Antibody Fv variants against a 7TM-DISM receptor extracellular domain-containing protein

The target is a 7TM-DISM receptor extracellular domain-containing protein from Gammaproteobacteria: MPLLISLLLLMLSLGTQAEEIPDNEVLTLDDPIPGSLYLEFTDADDLLPKIGDFKIISSLFMSNQLGERWATMTILNQSSSQRLLDRKYIVALFADGEKRHPVDIEHTFYGKEQITLIINFGKSKFPILRTEVRN

The starting Fv, numbered sequentially along each chain, is: VH: QVQLVQSGAEVKKPGSSVKVSCKASGGTFLISRISWVRQAPGQGLEYLGWILPFLDETKYNEKFKGRVTITADKSTSTAYMELSSLRSEDTAVYYCARLRDYYSDRKDRDYWGQGTMVTVSS VL: DVVMTQSPLSLPVTLGQPASISCRSSQSLLLVYGNNDLYWFQQRPGQSPRRLIYKASKRASGVPDRFSGSGSGTDFTLKISRVEAEDVGVYYCMQYVRQIATFGQGTKLEIK

A model of the two together, with the target as the first chain:
């Protein structure tokens, strides 16, 4: 139930300033210098996702009383090589017709790897209807 | 403020099974991966696997596949690790831990249970 | 199966002196952004482990700056610039390739 997940997140946020999510729990991008994409084991021109590399296996939607909209997404890298999933490749459609990228996500998938991620789409009065991989 | 509290020590006979509990508080149990790690006396750390309680999604170290079962009770925010067909080599302290954030590959804070000693002797 | 090999396995150190622990993985831990999927843990006597370093070189919250991690690919190092009495314990490197961790054998740091 979205309300159960929302109540858990609300318990973390309803206290005084002590209920704020600590910086060490917030997702951060480890933003490499362009030379850091110079990798010893993969062809560099294959490192960025191609159309169809990622497949959404499932999405489950969550929210809290602060109006934050989250999704638990199971995603498959269909490529045999490492691929980086960042925010530009995922889109959520909201009940008011708005489309959004995730607020902050960066995750490296090994070849053929399936990973479940918990993704923040920001605050909205409207629930998420579905998520898509940008083609 | 995240706490992981484990069940008490157990003494088991060879061939039996053990189920260790890990109760989470002060955090987001449903959306956190709970890992299980063991340490035999005087030995190093050995990874067993994890559960994501929201989906009942699990992944196991192949070394233990078939003998280890990791489950979760969402209503009590409790994860469980069951190890079957116990042998004397399974004598160890068993830990539950949150080693990774649900946001990405990175995490600069981990949380560990206090450990549960499991002794297998005849 | 990723094998993690630490050296030395036993490390007696005089208080105030530096310490260095090596970790080698059987495969490259280098990720597409140049980070490495390599972690360092400390386990003090009688306690649960705690993470010191993530992504090979980044200190976890609350870890003193005398601890530093370095290395890339298959070879990694944990350094303690000045060993203190509270640093006694066992140190482990860990990798998390394909969401399954393996640990090094551990390095026992002792004050001599």
């Amino acid at each position: 139930m979205p309300l159960l997940i929302s109540l858990l997140l609300l318990m973390l946020s309803l206290g005084t300033q002590a209920e704020e999510i600590p910086d060490n729990e917030v997702l951060t991008l480890d933003d490499p210098i362009p030379g850091s994409l110079y990798l010893e084991f993969t062809d560099a021109d294959d490192l960025l996702p191609k159309i169809g590399d990622f497949k959404i296996i499932s999405s489950l939607f969550m929210s809290n009383q602060l109006g934050e909209r989250w999704a638990t997404m199971t995603i498959l890298n269909q490529s045999s090589s490492q691929r980086l999933l960042d925010r530009k490749y995922i889109v959520a459609l909201f009940a008011d017709g708005e489309k959004r990228h995730p607020v902050d996500i960066e995750h490296t998938f090994y070849g053929k790897e399936q990973i479940t991620l918990i993704i923040n789409f920001g605050k909205s009065k409207f629930p998420i209807l579905r998520t898509e991989v940008r083609n | 403020q995240v706490q992981l509290v484990q069940s008490g020590a157990e003494v088991k006979k060879p061939g039996s099974s053990v189920k260790v509990s890990c109760k989470a508080s002060g955090g987001t149990f449903l959306i956190s991966r709970i890992s299980w790690v063991r340490q035999a006396p005087g030995q190093g750390l050995e990874y067993l696997g994890w559960i994501l309680p929201f989906l009942d999604e699990t992944k196991y170290n192949e070394k233990f596949k078939g003998r280890v079962t990791i489950t979760a009770d969402k209503s009590t925010s409790t994860a469980y690790m069951e190890l079957s067909s116990l042998r004397s080599e399974d004598t160890a302290v068993y830990y539950c831990a949150r080693l990774r954030d649900y946001y990405s590959d990175r995490k600069d804070r981990d949380y560990w249970g206090q450990g549960t000693m499991v002794t297998v002797s005849s | 199966d990723v094998v993690m090999t630490q050296s030395p396995l036993s490390l007696p150190v005089t208080l105030g002196q530096p310490a260095s622990i090596s970790c080698r993985s059987s495969q490259s831990l280098l990720l597409v952004y140049g980070n490495n999927d390599l972690y360092w843990f400390q386990q003090r006597p009688g306690q649960s482990p705690r993470r010191l370093i993530y992504k090979a070189s980044k200190r976890a919250s609350g870890v003193p700056d005398r601890f530093s991690g370095s290395g890339s690919g298959t070879d990694f190092t944990l350094k303690i610039s000045r060993v203190e009495a509270e640093d006694v314990g066992v140190y482990y490197c860990m990798q998390y390739v394909r969401q399954i961790a393996t640990f090094g054998q551990g390095t026992k740091l002792e004050i001599k």

All structures and outcomes here are computed rather than measured, and each effect reflects how a predicted interface is rated.

The first trial, heavy F54->Y in CDR-H2, ranks far worse than the starting design, which remains the baseline. The phenylalanine rests against target L60, M62 and T72, whereas the tyrosine variant cannot be placed reliably. This largely nonpolar patch may offer the added hydroxyl neither room nor a suitable partner.

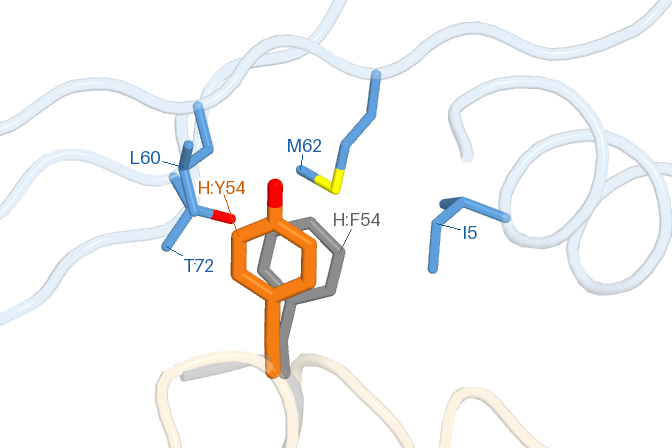
Heavy F54->Y is overlaid on the baseline pose, with the old side chain in gray, the new one in orange and target I5, L60, M62 and T72 in blue. Dashes in these pictures mark polar contacts in a single prediction; a bond that most other predictions lack is treated as absent in the text.

Heavy K107->Y, in CDR-H3, is predicted to bind worse. The lysine has no consistent contact with the target, and the position of the variant is uncertain, so the contacts do not explain the loss.

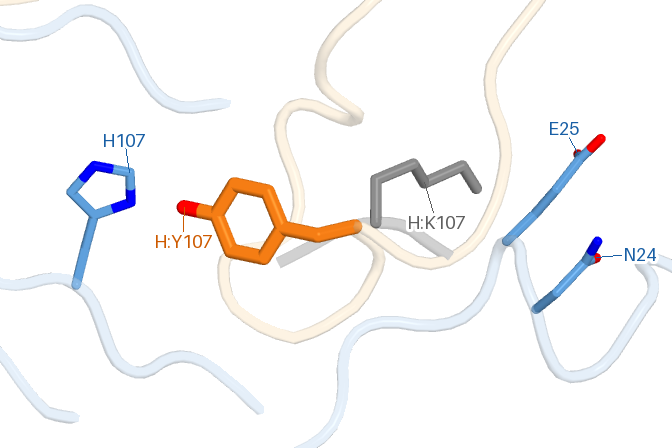
Heavy K107->Y is laid onto the baseline pose beside target N24, E25 and H107.

In the same loop, heavy R109->Y gives a large predicted loss. This arginine also lacks a stable partner on the target, and no dependable complex emerges with tyrosine. An indirect role in the shape or charge of the loop is possible, but remains conjecture.

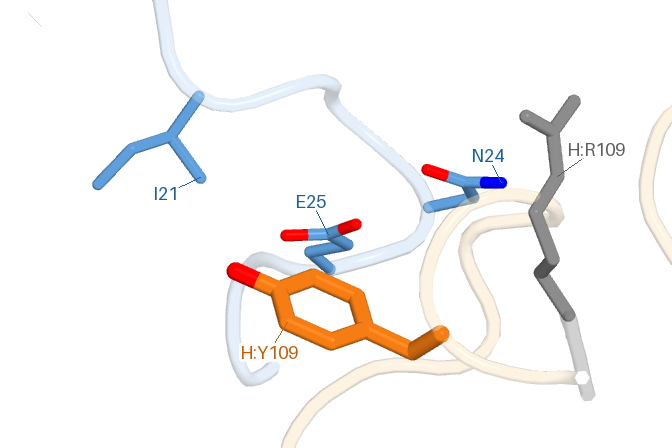
Heavy R109->Y is superimposed on the baseline pose near target I21, N24 and E25.

With heavy L52->N, in CDR-H2, predicted binding is much weaker. The leucine lies against target T116, a strand residue, while the variant has no well-defined placement. Asparagine is similar in size but polar, so it probably makes a poor substitute for hydrocarbon against the threonine.

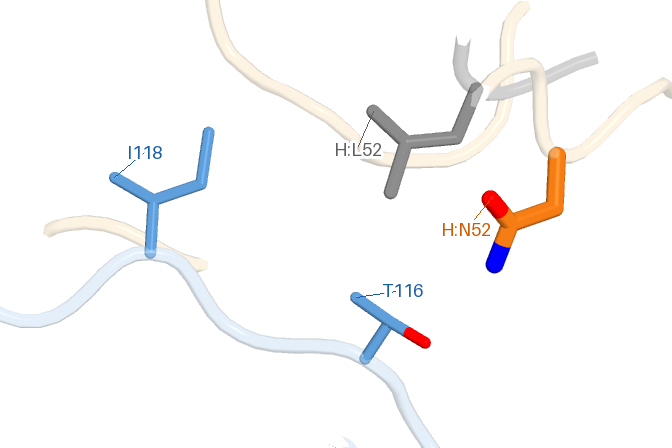
Heavy L52->N is shown with target T116 and I118.

Light L31->R, in CDR-L1, is predicted to be very harmful. The leucine sits against target T108 and Y110, and with arginine the binding geometry becomes uncertain. A long, charged side chain seems ill suited to a surface where a compact, nonpolar one can meet the tyrosine ring.

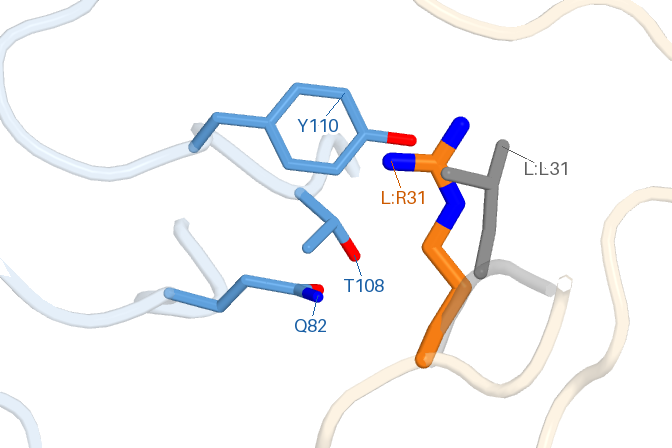
Light L31->R appears beside target Q82, T108 and Y110.

Heavy F54->V ranks far better and becomes the baseline. Where phenylalanine touches target L60, M62 and T72, valine meets target L29 and T72. The Fv shifts on the target, and neighbouring heavy L55 gains a contact with target T116. Taken with the tyrosine result, this suggests that an aromatic ring is too bulky here and that a small hydrophobic residue lets CDR-H2 settle more favorably. A side chain can be well surrounded by the target and still be a poor fit for the interface as a whole.

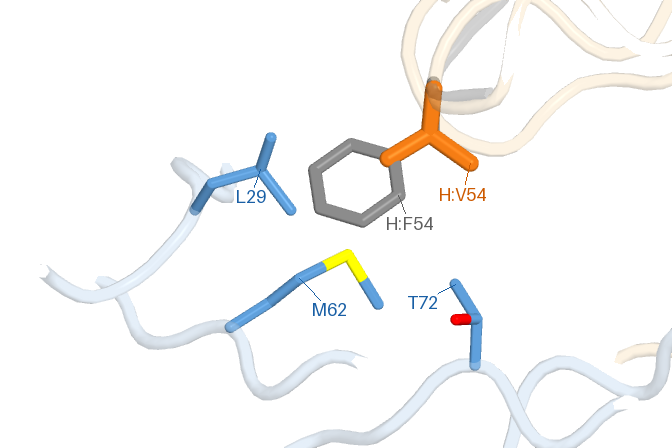
Heavy F54->V is shown with target L29, M62 and T72, the previous binder being laid onto the new pose.

Against this baseline, heavy L55->M is predicted to be harmless, though it brings no gain and is not kept. Leucine touches target L60 and T116, while methionine touches target L60 and T72. The flexible hydrophobic side chain appears to trade one threonine for another on about equal terms.

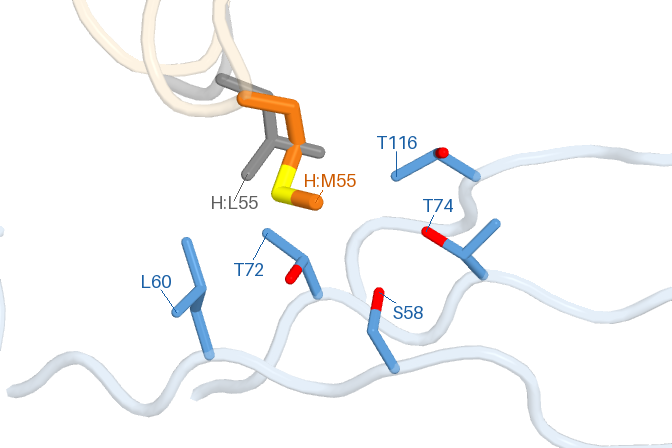
Heavy L55->M is drawn among target S58, L60, T72, T74 and T116.

Heavy S104->D, in CDR-H3, is a predicted loss. The serine hydrogen-bonds to the backbone of target D104 and N120, touches target I105 and pairs its own backbone with that of target I118. Aspartate holds no lasting contact. Heavy Y102 also loses its packing against target H107, I115 and L117, although heavy L55 picks up target T72. A carboxylate cannot donate a hydrogen bond as serine does, and it may be repelled by target D104; either effect could displace the loop.

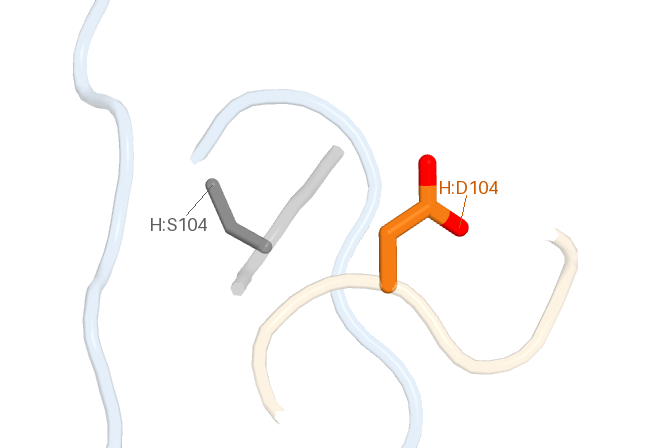
Heavy S104->D is shown with the baseline laid onto the new pose and no target residue near enough to draw.

Light L31->M ranks worse. Methionine keeps the leucine's contacts with target T108 and Y110, but elsewhere the backbone hydrogen bond between heavy Y102 and target I118 disappears. Since arginine also fares poorly here, the shorter, branched shape of leucine may help to seat the Fv, and hydrophobicity alone seems insufficient.

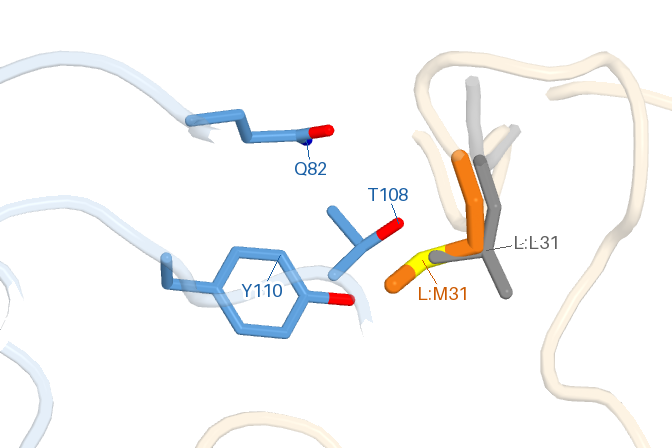
Light L31->M is seen near target Q82, T108 and Y110, with the baseline overlaid on the new pose.

Heavy Y103->F, in CDR-H3, leaves predicted binding about the same, and the baseline keeps its tyrosine. Both rings lie against target I118, which implies that the ring supplies the contact and the hydroxyl adds little.

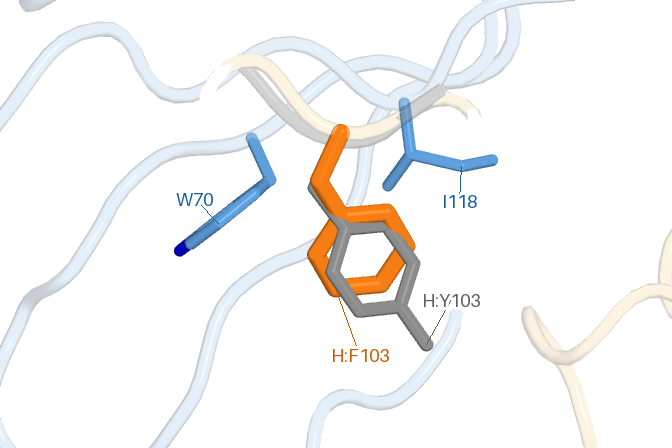
Heavy Y103->F is shown next to target W70 and I118.

Light V97->A, in CDR-L3, is predicted to be harmful. Alanine still touches target Y110, as valine does, but CDR-H2 rearranges its contacts: heavy V54 loses target T72, and heavy L55 exchanges target L60 for T72. The smaller side chain probably covers less of the tyrosine ring and may let the Fv sit differently.

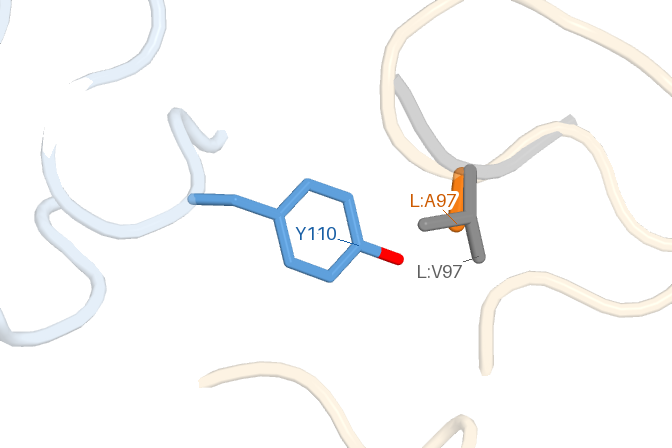
Light V97->A is drawn with target Y110.

Heavy L52->D is predicted to bind far worse. In the current baseline the leucine contacts target T116 and I118, whereas the aspartate variant finds no convincing position. Burying a charge against these side chains would be costly. As with asparagine, the result points to a need for a nonpolar residue.

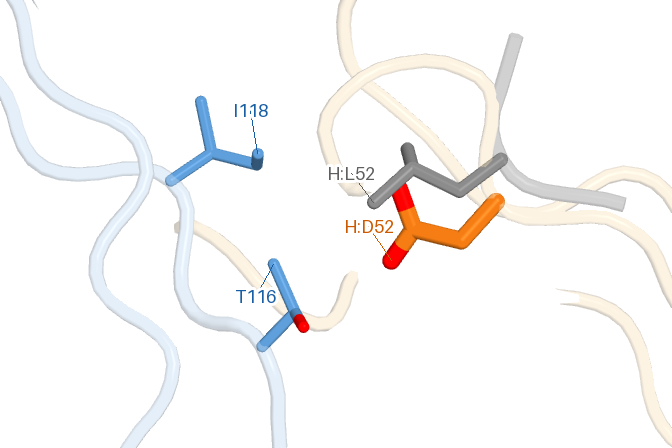
Heavy L52->D is laid onto the baseline pose beside target T116 and I118.

Heavy I31->D, in CDR-H1, brings a large predicted loss. The isoleucine nestles among target L27, M62 and I118, and with aspartate the complex is no longer modelled reliably. This hydrophobic cluster probably offers nothing to replace the water that a carboxylate would have to shed.

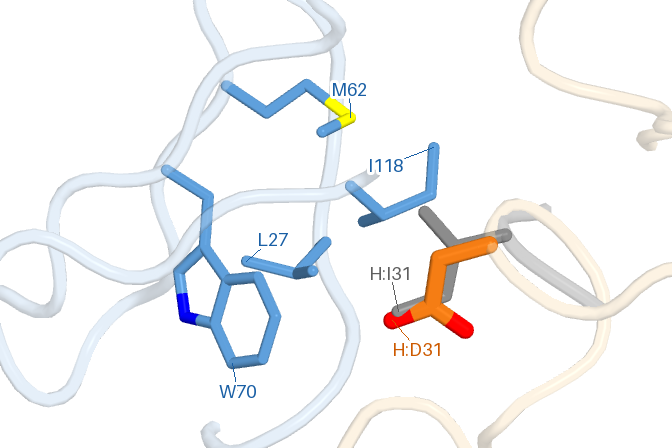
Heavy I31->D is superimposed on the baseline pose among target L27, M62, W70 and I118.

Light Y33->N, in CDR-L1, is predicted to be helpful and joins heavy V54 in the baseline. Tyrosine and asparagine both touch target L84, so the contacts do not account for the gain. One possibility is that the smaller, polar residue preserves the useful contact without a bulky ring to accommodate.

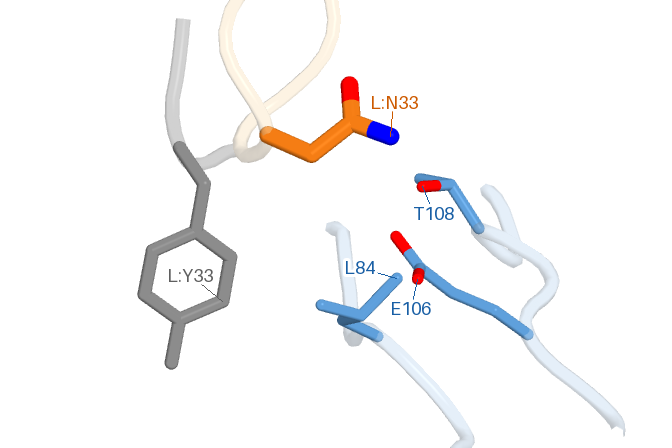
Light Y33->N appears with target L84, E106 and T108.

At the adjacent position, light V32->F ranks worse than the updated baseline. The backbone hydrogen bond to target Q82 survives, but the valine's packing against that residue is lost, as is the contact between heavy I31 and target L27. The ring may be too large to lie where valine does.

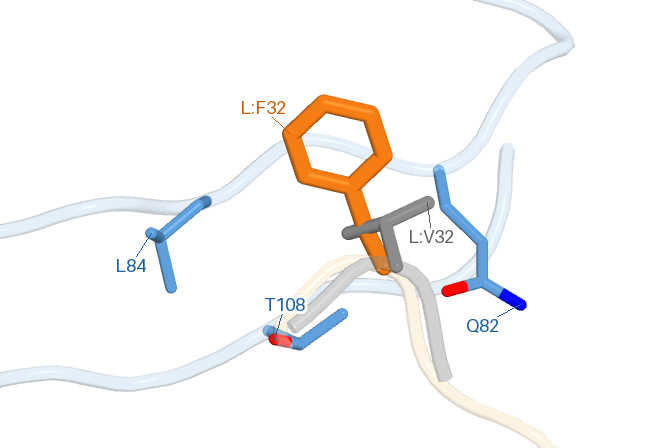
Light V32->F is shown beside target Q82, L84 and T108.

Heavy T28->N, in CDR-H1, ranks about level with the baseline and is not carried forward. Threonine only grazes target I21, while asparagine hydrogen-bonds to the backbone of target E25 and L27 and rests against target V26 and L27. These added contacts bring no clear predicted benefit, perhaps because the new hydrogen bonds merely replace bonds to water.

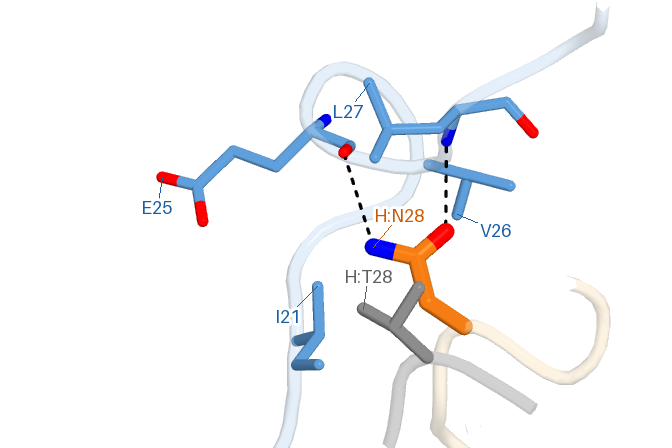
Heavy T28->N is drawn with target I21, E25, V26 and L27.

The best design overall carries heavy F54->V + light Y33->N, ranks far better than the start and has a confidently predicted interface: VH: QVQLVQSGAEVKKPGSSVKVSCKASGGTFLISRISWVRQAPGQGLEYLGWILPVLDETKYNEKFKGRVTITADKSTSTAYMELSSLRSEDTAVYYCARLRDYYSDRKDRDYWGQGTMVTVSS VL: DVVMTQSPLSLPVTLGQPASISCRSSQSLLLVNGNNDLYWFQQRPGQSPRRLIYKASKRASGVPDRFSGSGSGTDFTLKISRVEAEDVGVYYCMQYVRQIATFGQGTKLEIK

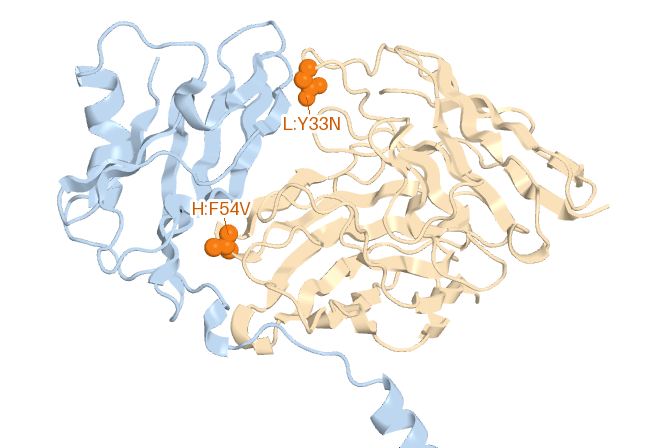
The whole final complex is shown with the target in pale blue, the binder in pale orange and the side chains of heavy V54 and light N33 as orange spheres.

The predictions favor a binder that holds the target strand around T116 and I118 with hydrogen bonds and surrounds it with nonpolar side chains. Heavy Y102 pairs with the backbone of target I118 and lies against target H107, I115 and L117, while heavy R33 and E57 hydrogen-bond to target T116 and heavy R106 forms a salt bridge with target D104. None of these binder residues is varied, so their importance is inferred from the structure. Around them, the rankings favor aliphatic residues at heavy I31 and L52, and the small valine over an aromatic ring at heavy 54. Heavy 55 accepts leucine or methionine, and heavy 103 tyrosine or phenylalanine.

The light chain engages the region around target Y110 and Q82. Here the predictions favor branched hydrophobic residues: light L31 and V97 against target Y110, and light V32 against target Q82. Beside target L84, asparagine is preferred to tyrosine at light 33. Modelled hydrogen bonds complete this side, from light L30 and V32 to target Q82, light D37 to target Y110, light R98 to target G111, and light Q99 to target E113 and Q114.

The predictions argue against aspartate at heavy 31, 52 or 104, asparagine at heavy 52, longer side chains at light 31, a bulky ring at light 32 and truncation at light 97. They also favor keeping heavy K107 and R109 over tyrosine, even without steady target contacts. Overall, predicted binding to this target is strongest with closely fitting, mostly branched nonpolar side chains arranged around an intact set of backbone hydrogen bonds.